# Mutating a nanobody against 7,8-dihydroneopterin aldolase

Target, 7,8-dihydroneopterin aldolase from an unclassified bacterium: MNTLRLKNMKIFAYHGVNNYEKKFGAEFQIDLEITYDNNKSFISDKLKDVINYEEVYVDVEYCVKENKYNLIEALAEEILNFIMLKYTVVETSVVRVRKPFAPIKGIFDNIEFEIAKKRSDYE

Starting nanobody binder, numbered sequentially like the target: QVQLQESGGGLVQAGGSLRLSCAASGSISNAYFIGWYRQAPGKQRELVAAIWGSGRIDYANSVKGRFTISRDNAANTVYLQMNSLKPEDTAVYYCNVAIKLSSGKYKNYWGQGTQVTVSS

Backbone model:
Amino acid sequence: MNTLRLKNMKIFAYHGVNNYEKKFGAEFQIDLEITYDNNKSFISDKLKDVINYEEVYVDVEYCVKENKYNLIEALAEEILNFIMLKYTVVETSVVRVRKPFAPIKGIFDNIEFEIAKKRSDYE
Amino acid sequence: QVQLQESGGGLVQAGGSLRLSCAASGSISNAYFIGWYRQAPGKQRELVAAIWGSGRIDYANSVKGRFTISRDNAANTVYLQMNSLKPEDTAVYYCNVAIKLSSGKYKNYWGQGTQVTVSS
Repeated sequence: MNTLRLKNMKIFAYHGVNNYEKKFGAEFQIDLEITYDNNKSFISDKLKDVINYEEVYVDVEYCVKENKYNLIEALAEEILNFIMLKYTVVETSVVRVRKPFAPIKGIFDNIEFEIAKKRSDYE
Repeated sequence: QVQLQESGGGLVQAGGSLRLSCAASGSISNAYFIGWYRQAPGKQRELVAAIWGSGRIDYANSVKGRFTISRDNAANTVYLQMNSLKPEDTAVYYCNVAIKLSSGKYKNYWGQGTQVTVSS
């Protein structure tokens, strides 16, 4: 069982409940972790036998830019579902969405939502 | 409940063409995902072509320029036009439709598969 991690993908988009978030946007930070079993890649050393992380990045960027959600939870779920449906070799997926400059009275770096699903959640 | 039935498979010589059809028993116009997968003996099932609810189309690198996915929503049918077929395209081809339920979960519907055999 192998793990691929795309760490801290920075993507500008217009998610949020507040009017200023919807109008001006923000730079969201995304982590994706996927597990899969691909014994062929260790033997063949061929790109076609592994998950192409460049394609995965483009897919995540698509999900983030082509949607407009009020909640980062909904964005995270969309990314996760897209990955699980497109890449059937993936056994588990974890998506984390961080929202910098959260409009909350307090001292912290960001707000992060994490969602995880496994192949059994997709009959 | 949606039922899917593939047709159009068969034996074809290398370089030939086939057109696969997938007839759905219900509406697919609001599907989140429509895909053709294939599985050769001893290999994992792989995505060949997909249409997303947004209208985005994806192809596996091995079939780009040779295969075309399309759909006819009025006929509730999905197609896979396969040109310039190669022996490595030999597989069982499966149609898949994913529908987002009101619960937020996804229901996947699969066909029984249709055999495509490409002789050298």

All structures and binding changes described here are computational predictions, not experimental observations.

## S54A

Q: Is the predicted effect of S54A on affinity enhancing, neutral or detrimental?

A: Neutral, so the starting design remains the template, the best design so far on which each variant is built. Binder S54, in CDR2, hydrogen-bonds to target Y62. Alanine lacks the hydroxyl and makes no lasting contact, which suggests that this bond contributes little.

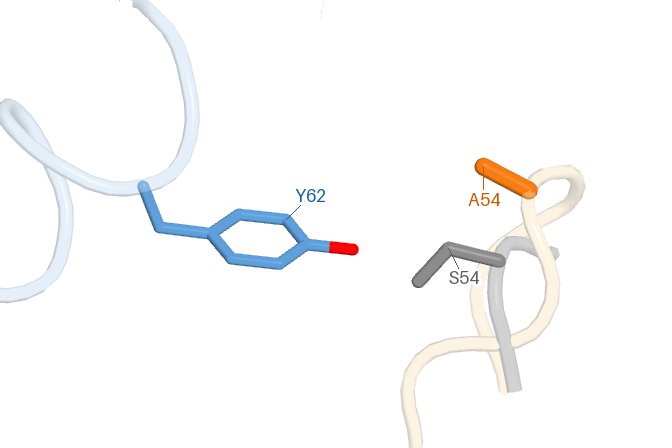
S54A beside target Y62, with the old side chain gray, the new one orange and the target blue. Only one of the repeated predictions is pictured each time, with dashes for its possible hydrogen bonds; the text counts only contacts that most of the models share.

## R56N + Y106H

Q: Is the binder predicted to bind better with R56N + Y106H?

A: No, about the same. In CDR2, asparagine keeps contact with target Y62 but gives up arginine's salt bridge to D59, its packing on F82 and its unfavorable closeness to K86. In CDR3, histidine trades a hydrogen bond to target N81 for a backbone bond to D121 and packing against Y122. Gains and losses may cancel.

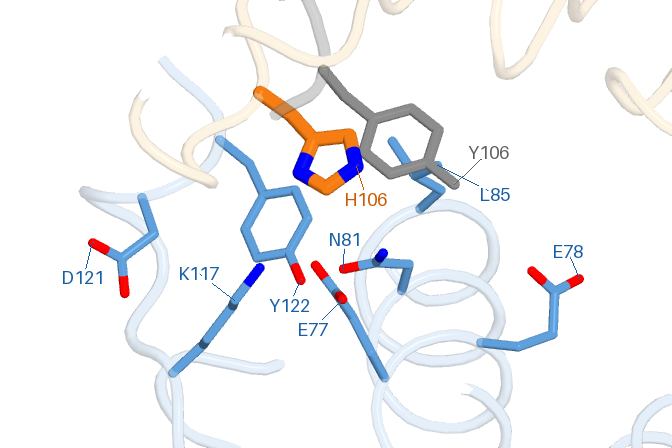
Y106H among target residues including N81, D121 and Y122.

## Y32R + G104N

Q: Does Y32R + G104N improve modelled recognition of the target?

A: No, recognition worsens. Binder Y32, in CDR1, hydrogen-bonds to target E78 and rests against L85, while binder G104, in CDR3, only grazes target E77. The variant cannot be placed reliably on the target, so contacts cannot show which mutation is responsible.

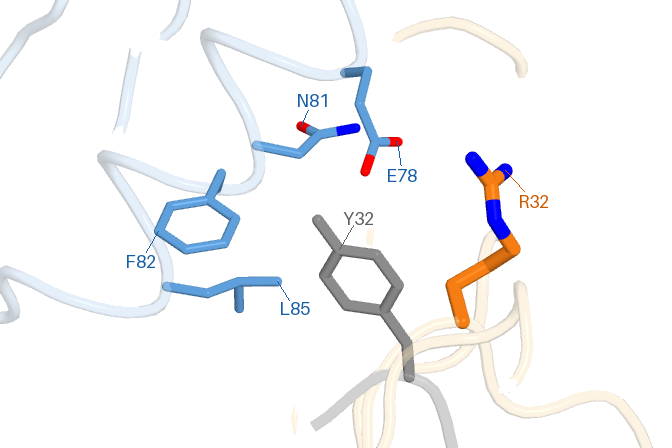
Y32R with target E78, N81, F82 and L85.

## Y32H + D58G

Q: Would Y32H + D58G be expected to compromise the binder's hold?

A: Yes, it likely would. The mutations remove the tyrosine that bonds to target E78 and the CDR2 aspartate that pairs with target K86. Again no dependable binding arrangement emerges. Both setbacks so far replace binder Y32, hinting that it matters, though neither isolates it.

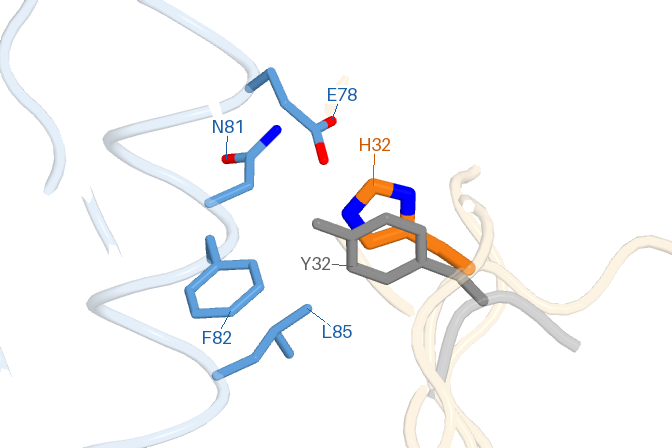
Y32H with target E78, N81, F82 and L85.

## R56S + N108Q

Q: Is R56S + N108Q a predicted improvement over the template?

A: Yes, and it becomes the new template. Serine only brushes target Y62, giving up the salt bridge to D59 but removing a positive charge near K86. In CDR3, the longer glutamine hydrogen-bonds to the backbone of target Y122, which asparagine scarcely reaches. Binder K105 also gains contact with target D121, and binder Y106 a backbone bond to target E123. A better-seated CDR3 may explain the gain, but neither mutation is tested alone.

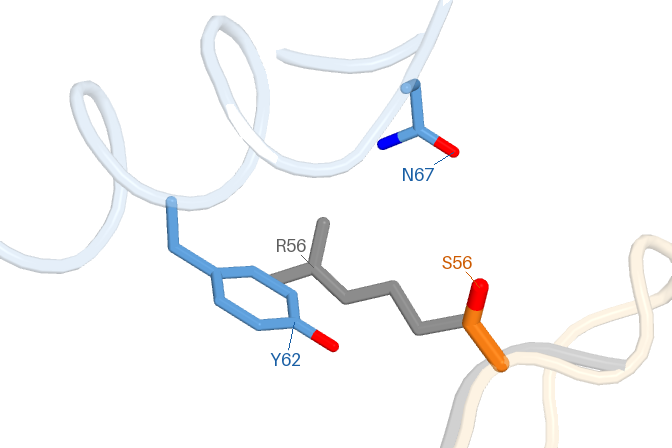
R56S near target Y62 and N67, with the old binder laid onto the new pose.

## W52I + Y106N

Q: What does W52I + Y106N do to predicted binding?

A: It impairs binding. In CDR2, isoleucine meets target Y62 and F82, whereas tryptophan covers F82 and L85. Asparagine at binder position 106 loses hydrogen bonds to target E77, N81 and D121. Framework contacts with target T88 and V89 also disappear, and new CDR2 bonds to target E66 and N67 apparently do not compensate.

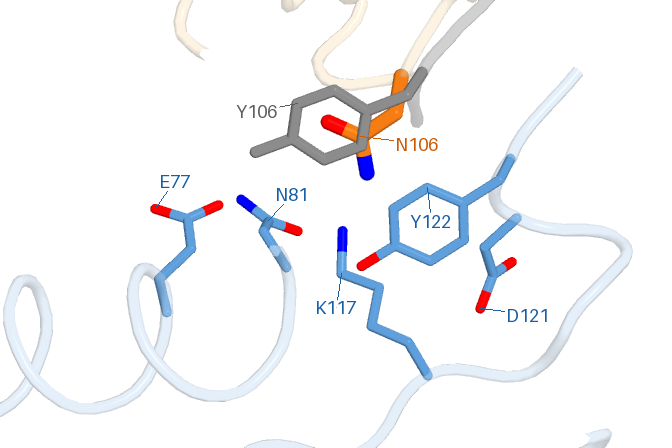
Y106N with target E77, N81, K117, D121 and Y122.

## F33I + Y106E

Q: Is F33I + Y106E enhancing, neutral or detrimental for computed affinity?

A: Strongly detrimental. In the template, CDR1 residue F33 lies against target L85, and binder Y106 bonds to target E77 and N81. Glutamate might be repelled by target E77, D121 and E123, but the variant has no trustworthy modelled complex to support that idea.

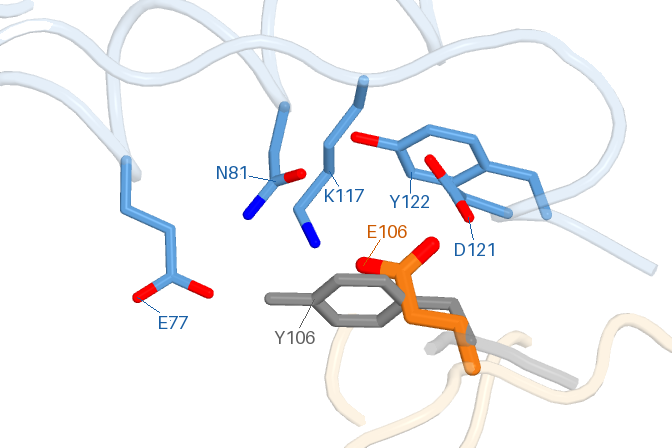
Y106E near target E77, N81 and D121, with the variant laid onto the template's pose.

## D58F

Q: Does the binder bind better in the model with D58F?

A: Yes, better, and D58F joins the template. By this stage binder D58 lies against target F82 without its original salt bridge. Phenylalanine contacts both target F82 and K86, and its ring plausibly suits an aromatic neighbor and lysine's hydrocarbon stem better than a charge does. Binder S56 also gains a hydrogen bond to target N67, while binder Y37 loses contact with target T88.

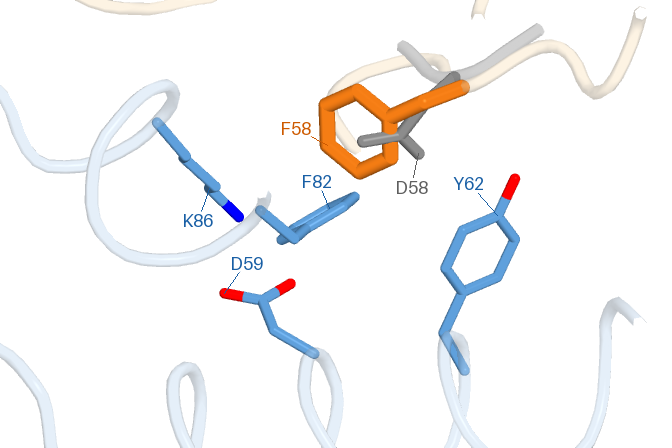
D58F with target D59, Y62, F82 and K86.

## S56P

Q: Does S56P confer improved recognition in the prediction?

A: No, recognition is essentially unaffected. Proline replaces serine's hydrogen bond to target N67 with simple packing, and binder framework residue L47 gains contact with target F82. That bond seems replaceable, though the template keeps serine.

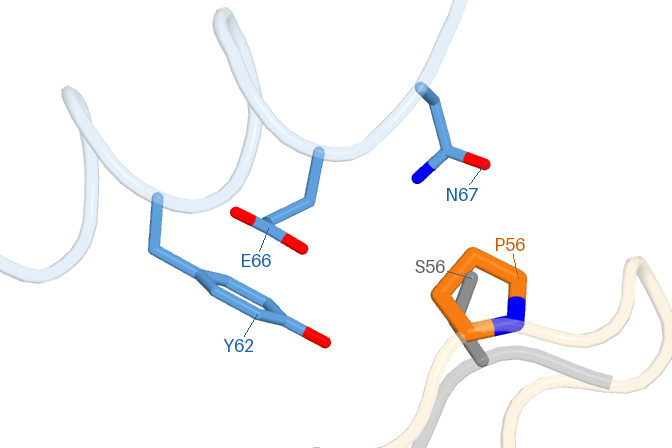
S56P with target Y62, E66 and N67.

## F33M + F58D

Q: Would F33M + F58D likely compromise the predicted hold on the target?

A: Yes, severely. Methionine still touches target L85, but aspartate returns a charge to the surface at target Y62 and F82 and loses contact with K86. Binder Q108 also loses its backbone bond to target E123. Undoing the favorable D58F probably accounts for part of the drop, with methionine's share unknown.

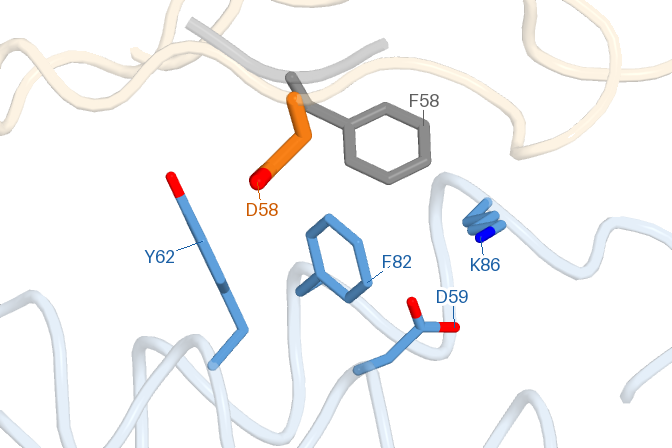
F58D with target D59, Y62, F82 and K86.

## W52L + K105R

Q: Does W52L + K105R improve on the template's computed binding?

A: No, it is on par. Leucine keeps contact with target F82 and exchanges N81 and L85 for Y62. In CDR3, arginine stays against target D121 and adds a salt bridge to E123 and a hydrogen bond to the S120 backbone. Neither mutation is carried forward.

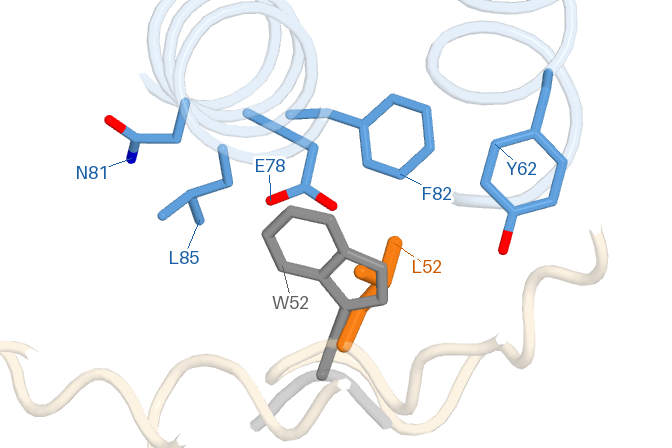
W52L with target Y62, E78, N81, F82 and L85.

## Q108Y

Q: What is Q108Y predicted to do to binding?

A: It greatly impairs binding. Tyrosine gives up glutamine's hydrogen bond to the target Y122 backbone, instead bonding to M84 and R119 and lying against L85 and Y122. Across the interface, binder S56 loses target N67 and binder F58 loses target K86. The bulky ring may shift the whole binder, so that local gains cost contacts elsewhere.

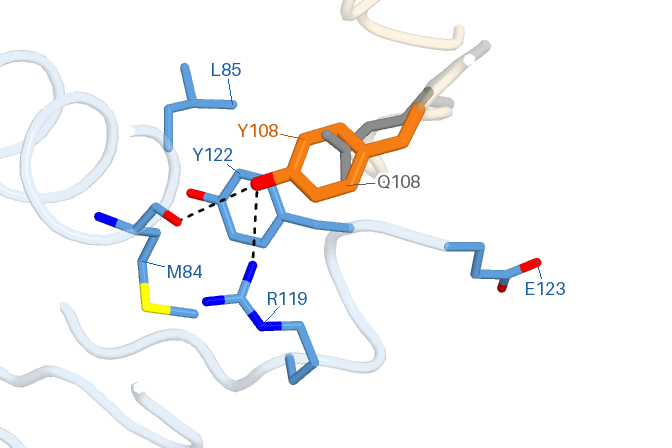
Q108Y with target M84, L85, R119, Y122 and E123.

## S102P + K105R

Q: Is the modelled effect of S102P + K105R enhancing, neutral or detrimental?

A: Neutral. CDR3 position 102 makes no persistent contact as either serine or proline. Arginine again reaches target S120 and E123 with no overall benefit, perhaps because water competes for these polar groups.

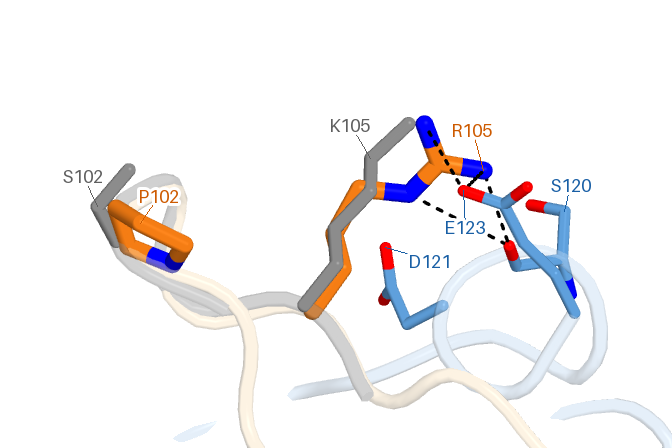
K105R and S102P with target S120, D121 and E123.

## F33L + K105Y

Q: Is binding expected to be better with F33L + K105Y?

A: No, worse. Leucine still meets target L85, and tyrosine keeps contact with target D121 while adding E123. However, binder W52 loses target N81. The smaller side chain at 33 or the loss of positive charge beside acidic target residues could be responsible.

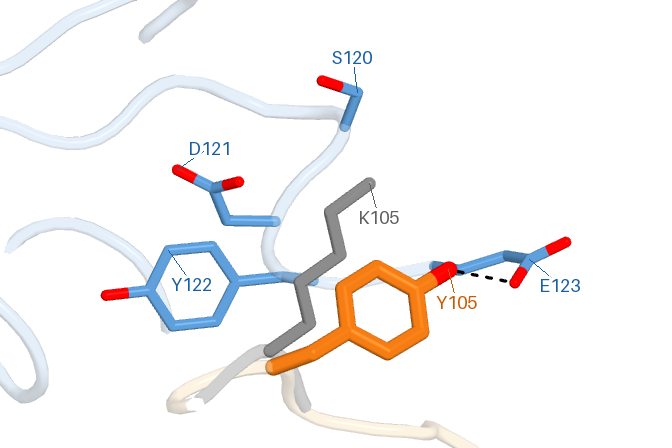
K105Y with target S120, D121, Y122 and E123.

## Y32L + S56D

Q: Does Y32L + S56D improve predicted recognition?

A: No, recognition worsens. Leucine touches target N81 but cannot make tyrosine's hydrogen bonds to E78 and N81. Aspartate keeps the bond to target N67 but brings a negative charge near E78. Either could hurt, and binder Q108 also loses its bond to target Y122.

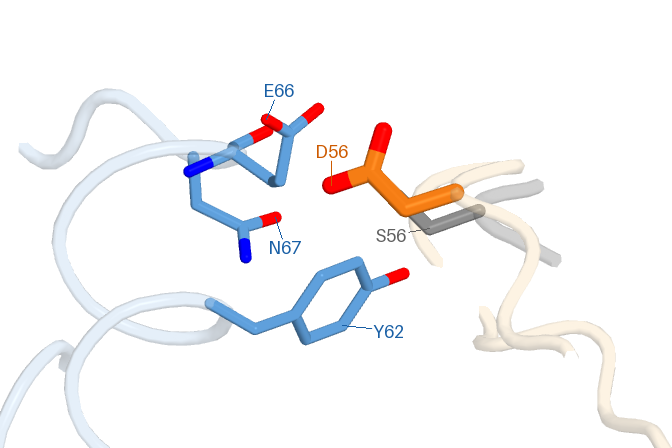
S56D with target Y62, E66 and N67.

## F33I

Q: Would F33I alone be expected to compromise the binder's hold?

A: Yes, it likely would. Isoleucine retains contact with target L85, but binder W52 moves from target N81 and L85 to E78, and binder Q108 loses its bond to target Y122. The phenylalanine ring may help position other contacts in a way that a branched chain cannot.

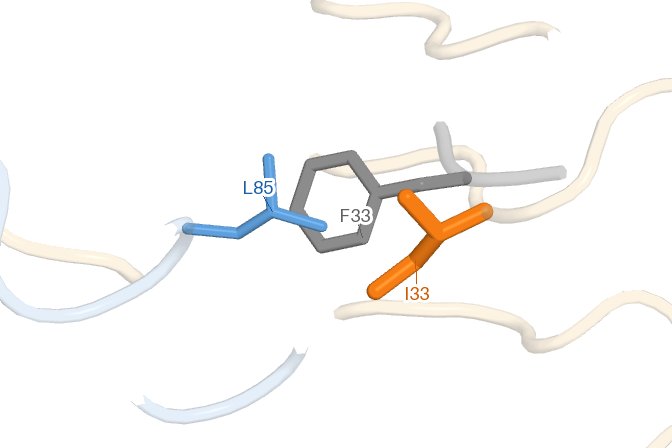
F33I beside target L85.

## W52F + Y106I

Q: Is W52F + Y106I an improvement over the template in predicted binding?

A: Yes, an improvement, and both mutations are kept. Phenylalanine leaves target N81 and L85 to sit against the aromatic Y62 and F82. Isoleucine gives up tyrosine's hydrogen bonds to target E77 and N81, but preserves packing against N81 and Y122 and backbone bonds to D121 and E123. Binder L47 and Q108 gain contact with target F82 and L85, respectively. A closer nonpolar fit may be the reason, though the credit belongs to the pair.

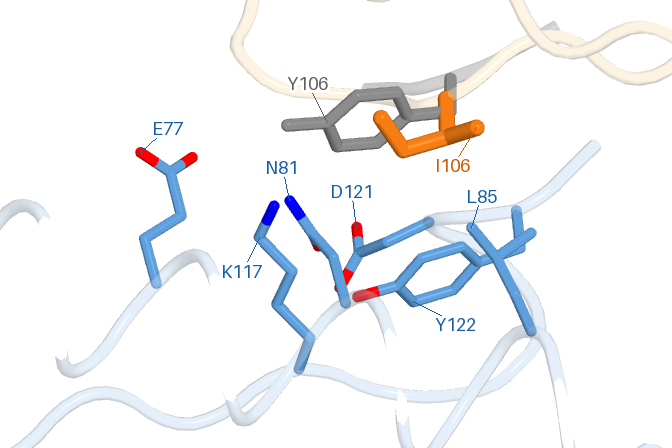
Y106I among target residues including E77, N81, D121 and Y122.

## F58N + K100Y

Q: What does F58N + K100Y do to modelled binding?

A: It impairs binding. Asparagine stays beside target Y62 and F82 but loses K86, as aspartate does there. In CDR3, tyrosine replaces lysine's salt bridge to target E77 with hydrogen bonds to E77 and N81, and binder G104 loses its backbone bond to target K117. Reduced packing and lost charge pairing may both contribute.

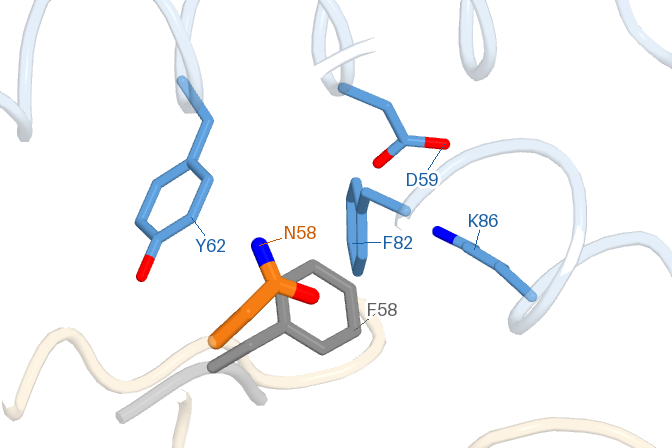
F58N with target D59, Y62, F82 and K86.

## The final design and what the target favors

The best design carries W52F + R56S + D58F + Y106I + N108Q and is predicted to bind far better than the start, with a confidently modelled interface.

Final sequence: QVQLQESGGGLVQAGGSLRLSCAASGSISNAYFIGWYRQAPGKQRELVAAIFGSGSIFYANSVKGRFTISRDNAANTVYLQMNSLKPEDTAVYYCNVAIKLSSGKIKQYWGQGTQVTVSS

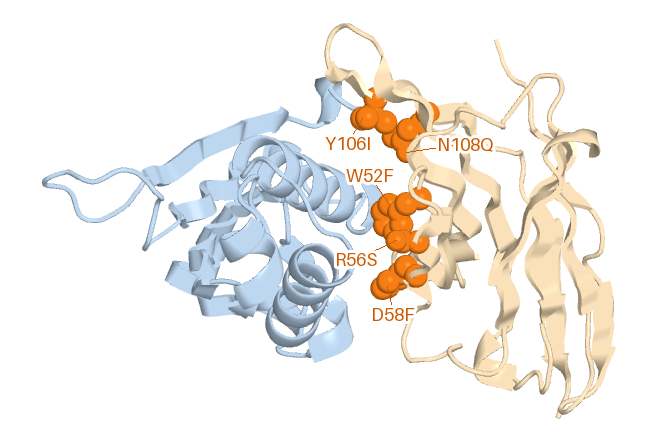
The final complex, with the target pale blue, the binder pale orange and side chains that differ from the start as orange spheres.

The predictions favor phenylalanines at binder positions 52 and 58 against target Y62 and F82, with the latter also reaching target K86. The evidence is clearest for 58, which is tested alone. Nearby, binder position 56 suits a small, uncharged side chain. In CDR1, they favor keeping F33 against target L85 and, less certainly, Y32 bonded to target E78 and N81.

In CDR3, the favored arrangement pairs the binder's backbone with target D121 and E123. Binder I106 supplies nonpolar packing, Q108 bonds to the target Y122 backbone, and binder K100 and K105 face target E77 and E123. Binder positions 54 and 102 appear tolerant of the mutations tried.

The predictions argue most directly against tyrosine at binder position 108, isoleucine at 33 and aspartate at 58. Paired mutations also suggest avoiding acidic side chains at 56 and 106, asparagine at 58 and 106, other aliphatic replacements for F33, and loss of the positive charges at 100 and 105.